Tuning an antibody Fv against a Paenibacillus DUF2577 protein

The starting design is an antibody Fv that rests loops from both chains on a DUF2577 domain-containing protein from Paenibacillus. Every structure and binding outcome here is computed, and none is measured.

Target: MIDVIKRVSIAAVDSTNPVTIAYGTVTSTSPFEVLVDQRFTLPEEVLVIPEYASKLNLVNGDKILMLRVQGGQNFVVLDRLVNP

Starting design: VH: EVQLVESGGGLVQPGGSLKLSCAASGFTFSDYYINWVRQAPGKGLEWVARINKKSYNYDTYYADSVKDRFTISRDDSKNTAYLQMNNLKTEDTAVYYCARTNQRLGANLYYWGQGTLVTVSS VL: QTVVTQEPSLTVSPGGTVTLTCGSSTGAIDDFHFPNWVQQKPGQAPRGLIGSFNGRISGTPARFSGSLLGGKAALTLSGVQPEDEAEYYCLLYYGRFRVFGGGTKLTVL

A model of the two together, with the target as the first chain:
């Protein structure tokens, strides 16, 4: 009983696309574009670049850490990864 | 109320030039990307150009069909975006719309102006 | 060159259900093409209805929903009203390219 309620509750939360960590590879800097899962190139319009991240001097091939915002529509760039 | 109002359309001969304006009100203009999208008579929609907001360095991007002939710009102090169109061709005949978005809206174009007609004809 | 294909026209009765699709010449559509749907009523300017990941604004009627169906983006209208008679465009992102579909003219009879 408790295990079934827990599973249903977790599934209900997961269906909202809760915030998660995302990893990407920079594929373009003008426009800024990021490859996720070696399949999906995120367009600049969905990438939120905070002021600190804008000063990282990211280049093609850099590995980066992002947050995927709840709902899945946009991604916040956090930092360059060192030896992922 | 979010409003976008295009102006500057008219009749022009092939090879001519025209400058369109998109006047914005009801929102903080500097927080938004501005896109131009056109619609030839009886035809569908075609993306033309985008100018990024200030925090993204006002970078500009163009469809291949208009690259090197059109220049998008903006003046945030006037809440206005512009489309300078040079070396116009008959296939540039269309209603030109401006539309806004930003990262919070994802890649989506929810709000559009009413459009301004550009006719390129001899 | 990427071509985005939509049904040229569809007809539905008031209160009926209709699904418009949006497919690509380059392969299957997914959520990371960020499909979004624009409505244009006769003689009017376009407006956005349904964004990527079924996003909406306060003016979007509940009867509109977006999904993926058989490798295509889909817009479903459940309980169609006469005022839904319009042309519907999808917009897809392919890296730096922004490609509109050819549009579907929806007739409500």
């Amino acid at each position: 009983m408790i295990d079934v309620i827990k599973r249903v509750s977790i599934a209900a939360v997961d269906s909202t696309n809760p915030v998660t960590i995302a990893y990407g590879t920079v594929t373009s800097t003008s426009p800024f574009e990021v490859l996720v899962d070696q399949r999906f190139t995120l367009p600049e319009e969905v990438l939120v670049i905070p002021e600190y991240a804008s000063k990282l001097n990211l280049v093609n091939g850099d590995k980066i850490l992002m947050l995927r915002v709840q709902g899945g529509q946009n991604f916040v760039v956090l930092d360059r990864l060192v030896n992922p | 109320e979010v409003q976008l109002v295009e102006s500057g359309g008219g009749l022009v001969q092939p090879g001519g030039s025209l400058k369109l304006s998109c006047a914005a009100s009801g929102f903080t203009f500097s927080d938004y990307y501005i896109n131009w999208v056109r619609q030839a008579p009886g035809k569908g929609l075609e993306w033309v150009a985008r100018i990024n907001k200030k925090s993204y360095n006002y970078d500009t991007y163009y469809a291949d069909s208009v690259k090197d002939r059109f220049t998008i710009s903006r003046d945030d102090s006037k809440n206005t975006a512009y489309l300078q169109m040079n070396n116009l061709k008959t296939e540039d005949t269309a209603v030109y719309y401006c539309a806004r978005t930003n990262q919070r809206l994802g890649a989506n174009l929810y709000y559009w102006g009413q459009g301004t007609l550009v006719t390129v004809s001899s | 060159q990427t071509v985005v294909t939509q049904e040229p026209s569809l007809t539905v009765s008031p209160g009926g259900t209709v699904t418009l699709t949006c497919g690509s010449s380059t392969g299957a559509i997914d959520d990371f093409h960020f499909p979004n749907w624009v409505q244009q009523k006769p003689g009017q300017a376009p407006r956005g209805l349904i964004g990527s990941f079924n996003g909406r604004i306060s003016g979007t009627p509940a009867r509109f929903s977006g999904s993926l169906l058989g490798g295509k983006a889909a817009l479903t209208l459940s309980g169609v009203q006469p005022e839904d008679e319009a042309e519907y465009y999808c917009l897809l992102y392919y890296g730096r390219f922004r490609v509109f579909g050819g549009g579907t003219k929806l007739t409500v009879l």

H: and L: mark the binder's heavy and light chains, and unprefixed residues belong to the target. Numbering runs sequentially along each chain.

At the outset, H:R50 forms salt bridges with the acidic pair E44 and E45, and L:R98 also pairs with E45. Nearby, L:F32 and L:F34 cover a hydrophobic patch made of F40, L42, P43, V46 and F75. Each round alters the best design so far, called the working design.

Round 1: what does H:Y56R + L:F32L do?

Result: predicted binding is weaker. The arginine gains a salt bridge with E44 but gives up the tyrosine's hydrogen bonds to the L47 and I49 backbone. The smaller leucine keeps F40 and loses L42 and F75. Either loss could outweigh the new charge pairing, and the starting design stays.

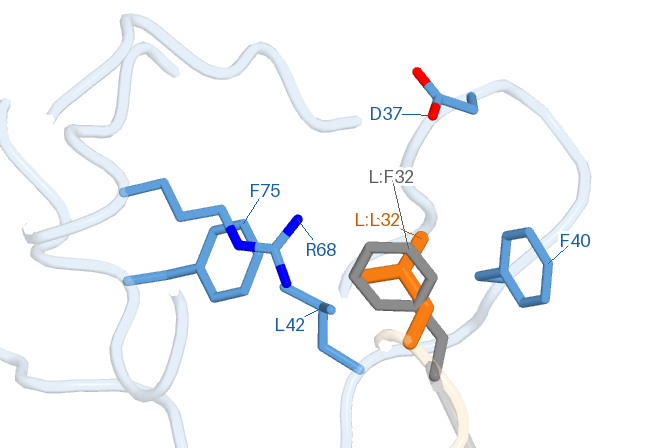
L:F32L near F40, L42 and F75, with the old side chain gray, the new one orange and target residues blue. Dashes in these pictures mark polar contacts in a single prediction; the description keeps to bonds found in a majority of the models.

Round 2: how does H:Y56R + H:L105G + L:H33N fare?

Result: a predicted gain, and this becomes the working design. H:R56 pairs with E44, and L:N33 reaches F40, where the histidine had no lasting contact. H:G105 only grazes the target, but its neighbor H:G106 gains a backbone-to-backbone hydrogen bond with E45. Glycine's flexibility may let CDR-H3 settle closer, though no single substitution can take the credit.

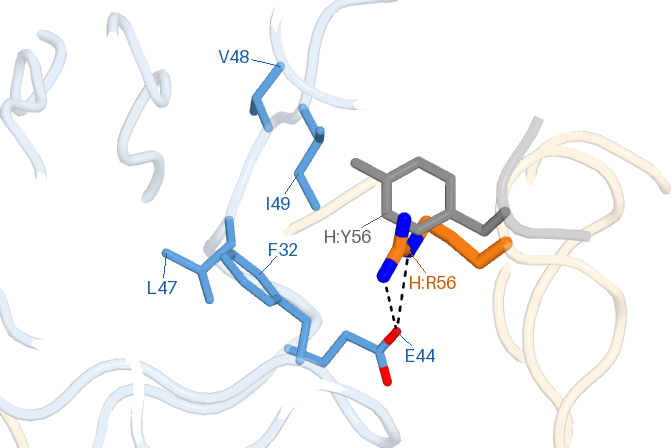
H:Y56R beside E44, L47 and I49.

Round 3: what about H:N108F + L:N33I + L:F34R?

Result: a large predicted loss, so the set is dropped. The Fv can no longer be placed reliably on the target. Beforehand, H:N108 bonds to Q73, L:N33 touches F40, and L:F34 lies against L42, P43, V46 and F75. Pushing a charge into that greasy patch is a plausible cause.

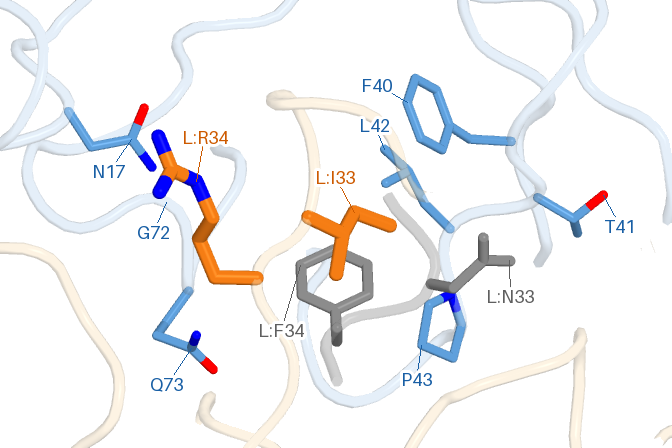
L:F34R + L:N33I with F40, L42 and P43.

Round 4: what comes of H:A107L + L:D31E + L:G95Y?

Result: this variant is predicted to bind more weakly and is set aside. H:L107 trades a backbone hydrogen bond to Q73 for contact with P43, E45 and V46. L:Y95 reaches E33 but loses the glycine's backbone bond to T41, while L:E31 preserves the salt bridge to R68. CDR-L1 also sheds some hydrophobic contacts, so the added bulk may disturb the fit.

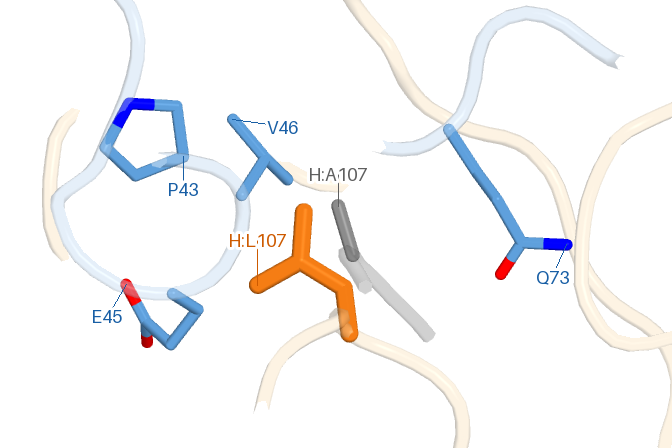
H:A107L among P43, E45, V46 and Q73.

Round 5: where does H:G106R + H:A107S + L:R96N lead?

Result: it is expected to hurt badly and is discarded. No dependable binding arrangement emerges, so only the old contacts offer clues. H:G106 and H:A107 hold E45 and Q73 through their backbones, and L:R96 forms a salt bridge with E33 that a neutral asparagine cannot reproduce.

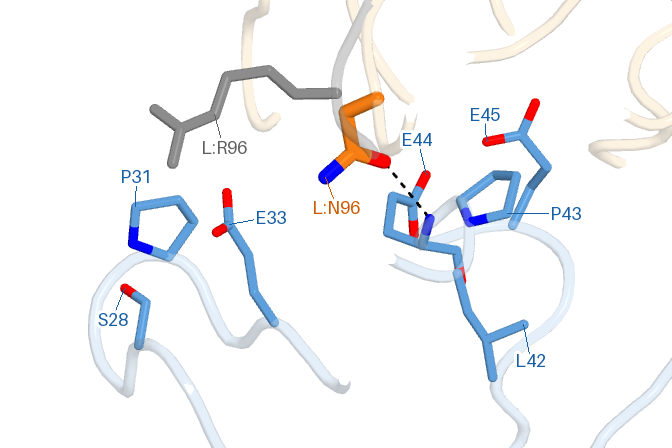
L:R96N with P31 and E33.

Round 6: what is the effect of H:Q103H + L:D30A?

Result: predicted binding is stronger, and both substitutions are kept. H:H103 loses the glutamine's faint touch on N74, and L:A30 rests on F40 as the aspartate did. Alanine may suit an aromatic neighbor better than a carboxylate does, but the contacts do not explain the gain.

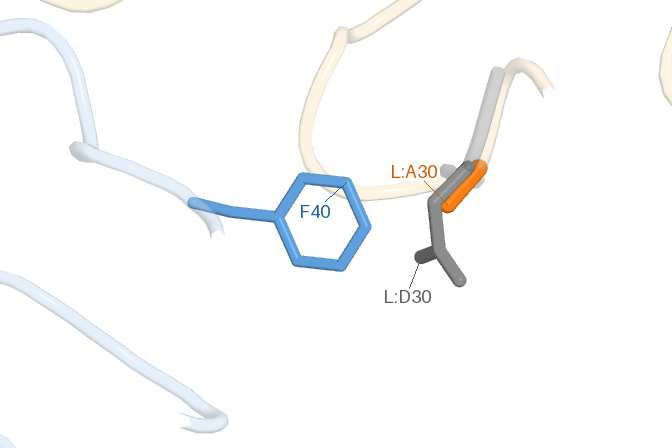
L:D30A next to F40.

Round 7: how does H:R56Y + H:G106H + L:F32Y compare?

Result: the set is predicted to be harmful and is not adopted. Restoring H:Y56 exchanges the E44 salt bridge for a bond to the L47 backbone. H:H106 leans on Q73, and the CDR-H3 backbone bonds to E45 and Q73 disappear. L:Y32 retains the hydrophobic contacts, though not R68, which casts more suspicion on the heavy-chain changes.

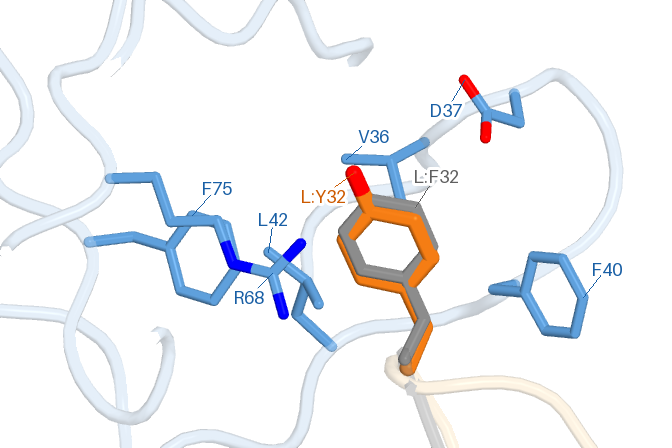
L:F32Y with V36, F40, L42, R68 and F75.

Round 8: what happens with H:T101V + H:R104G + H:N108R?

Result: predicted binding is about the same, so the working design stands. H:V101, like the threonine, makes no lasting target contact. H:G104 gains a backbone bond to N74 and H:R108 lies against Q73, while H:G106 loses its bond to E45. These changes may cancel out.

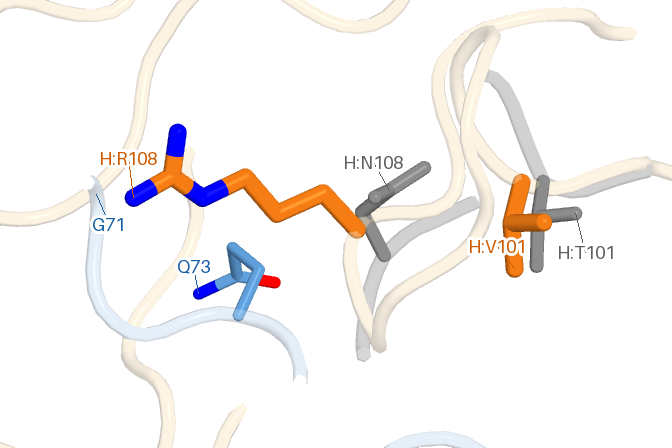
H:N108R + H:T101V, shown with G71 and Q73.

Round 9: what does H:Y33F + L:F32L + L:S52M bring?

Result: the variant is predicted to bind more tightly and becomes the working design. H:F33 still sits against E45, so that contact needs no hydroxyl, and L:M52 has no steady partner. L:L32 releases L42 and R68 but covers V36, F40 and F75, whereas in round 1 it reaches only F40. H:R56 also gains a bond to the E44 backbone. Leucine's fit seems to depend on its surroundings, and the source of the gain is unclear.

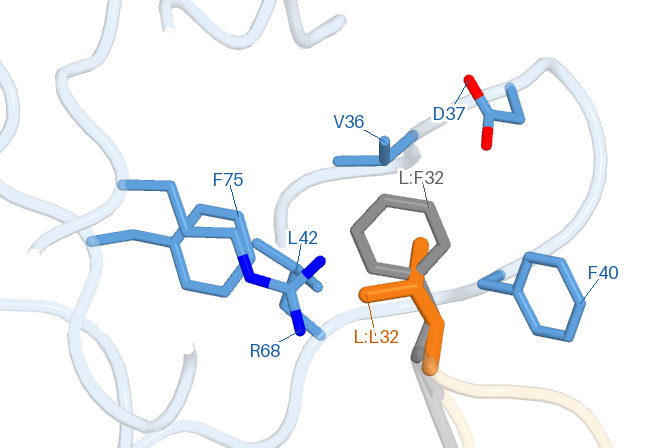
L:F32L with V36, F40, L42 and F75.

Round 10: how about H:R104G + L:Y93F?

Result: the pair is predicted to be harmless, but offers no advantage and is left out. L:F93 meets P43 just as the tyrosine does, suggesting that the ring is what matters. H:G104 again bonds to N74 through its backbone, with no evident benefit.

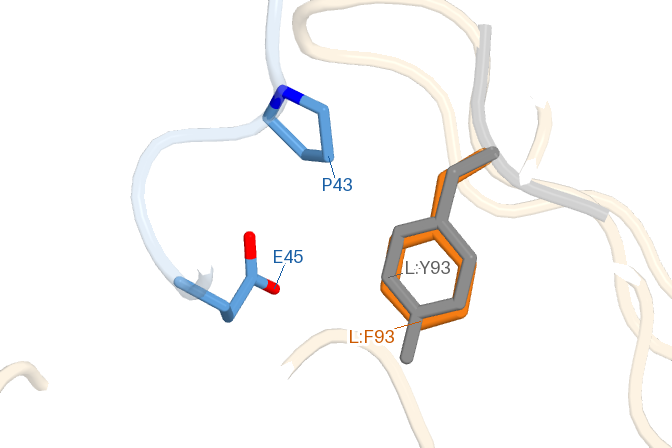
L:Y93F near P43 and E45.

Round 11: what follows from H:G106E + L:N54S + L:R96I?

Result: a predicted loss, leaving the working design unchanged. H:E106 loses the bond to E45, perhaps because the two acids repel, and H:A107 and H:N108 lose their bonds to Q73. L:I96 keeps P31 but cannot form the E33 salt bridge. L:S54, like the asparagine, only brushes the target.

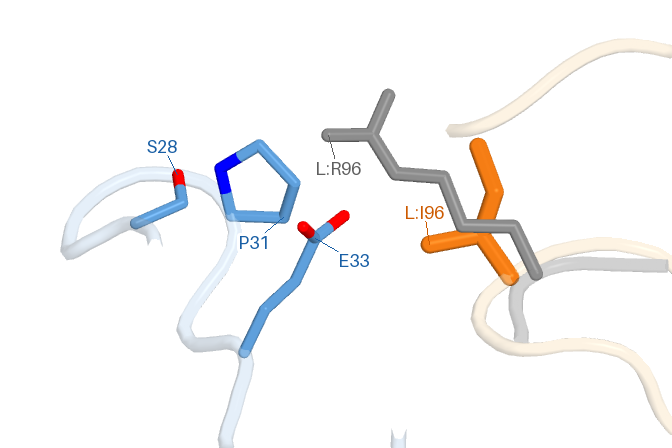
L:R96I beside S28, P31 and E33.

Round 12: how does H:R56K + H:G106F + H:A107L turn out?

Result: it is expected to hurt and is not kept. Lysine preserves the charge but not arginine's salt bridge to E44 or its bonds to the E44 and L47 backbone, which may need the broader guanidinium group. H:F106 only skims Q73. H:L107 meets P43, E45 and V46, but the loop's hydrogen bonds to E45 and Q73 are gone.

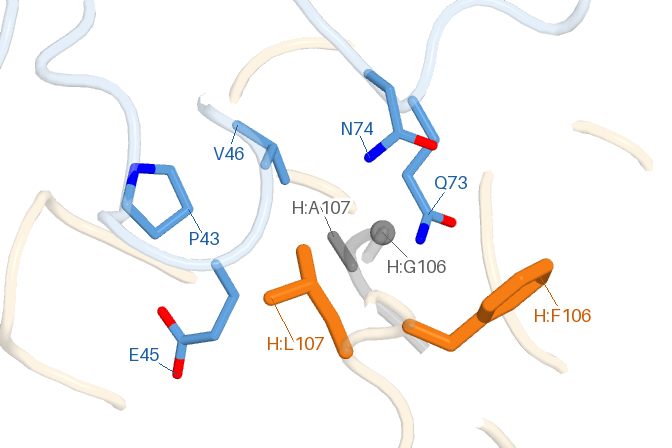
H:A107L + H:G106F with P43, E45, V46 and Q73.

Round 13: what does H:F33Y + H:G106W + H:A107L do?

Result: predicted binding is weaker, and the working design holds. The restored H:Y33 keeps the E45 contact. Tryptophan finds as little to touch as phenylalanine does in round 12, and CDR-H3 again loses its bonds to E45 and Q73. The leucine's added packing apparently cannot compensate.

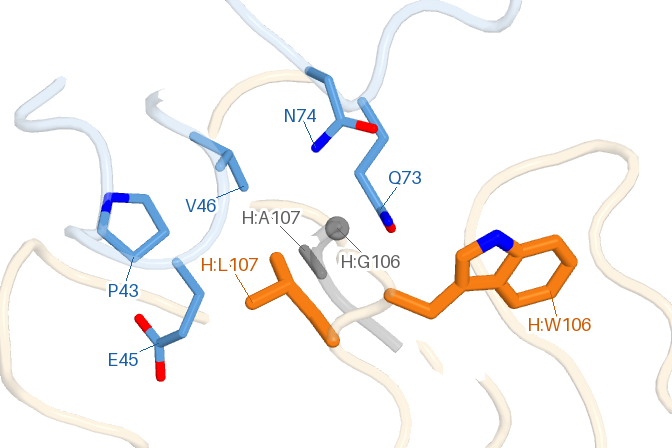
H:A107L + H:G106W near P43, E45, V46 and Q73.

Round 14: what about H:G106S + L:D31W + L:N54Y?

Result: the trio is predicted to be harmful and is dropped. Even with the small H:S106, the loop's bonds to E45 and Q73 vanish, hinting at a backbone shape or close approach that favors glycine. L:W31 also forfeits the R68 salt bridge, while L:Y54 adds contact with G71.

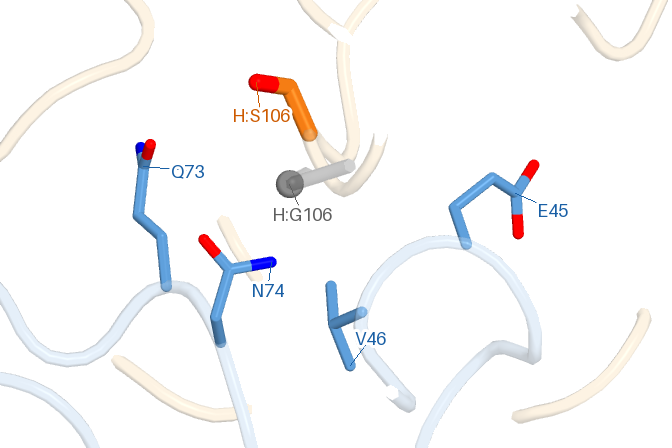
H:G106S with E45, V46, Q73 and N74.

Round 15: how does H:R56G + H:G106K + L:R96Y fare?

Result: the variant is predicted to bind far more weakly and is rejected. H:G56 abandons E44, L47 and I49, and L:Y96 touches E33 without a salt bridge. H:K106 forms no salt bridge with E45 despite its charge, and the loop's bonds to E45 and Q73 are lost. Removing several anchors together may explain the size of the drop.

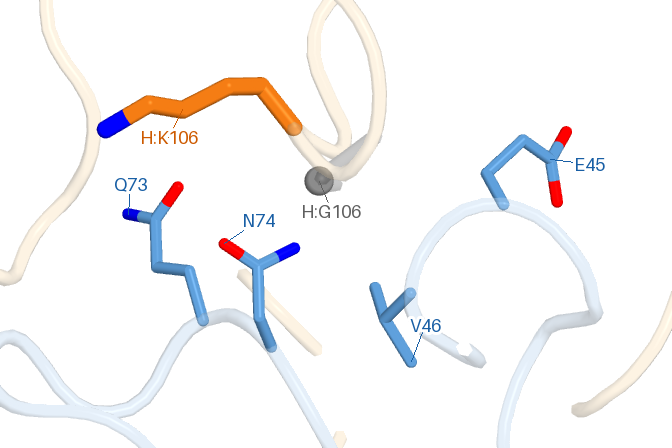
H:G106K beside E45, Q73 and N74.

The best design overall comes from round 9 and carries H:Y33F + H:Y56R + H:Q103H + H:L105G + L:D30A + L:F32L + L:H33N + L:S52M. It is predicted to bind far more tightly than the start, with moderate confidence in the modelled interface.

Final design: VH: EVQLVESGGGLVQPGGSLKLSCAASGFTFSDYFINWVRQAPGKGLEWVARINKKSRNYDTYYADSVKDRFTISRDDSKNTAYLQMNNLKTEDTAVYYCARTNHRGGANLYYWGQGTLVTVSS VL: QTVVTQEPSLTVSPGGTVTLTCGSSTGAIADLNFPNWVQQKPGQAPRGLIGMFNGRISGTPARFSGSLLGGKAALTLSGVQPEDEAEYYCLLYYGRFRVFGGGTKLTVL

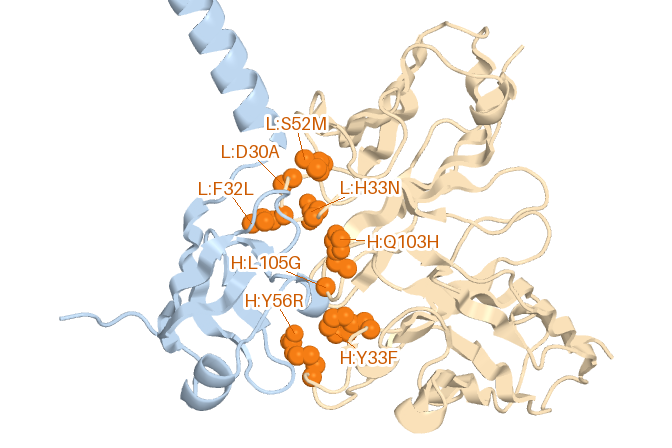
The whole final complex, with the target pale blue, the binder pale orange and side chains that differ from the start as orange spheres.

Against this target, the predictions favor matched charges around a hydrophobic patch. H:R50, H:R56 and L:R98 meet the E44 and E45 pair, L:R96 meets E33, and the acidic L:D31 answers R68. The patch takes nonpolar side chains, with L:L32 and L:F34 covering it, L:A30 beside F40, and a tyrosine or phenylalanine at L:93 against P43. In CDR-H3, they favor the small H:G105, H:G106 and H:A107, which seem to let the backbone bond to E45 and Q73.

Since every substitution comes with others, the warnings are inferences. The predictions argue against replacing H:G106, enlarging H:A107, putting a charge at L:34, or giving up the arginines at H:56 and L:96.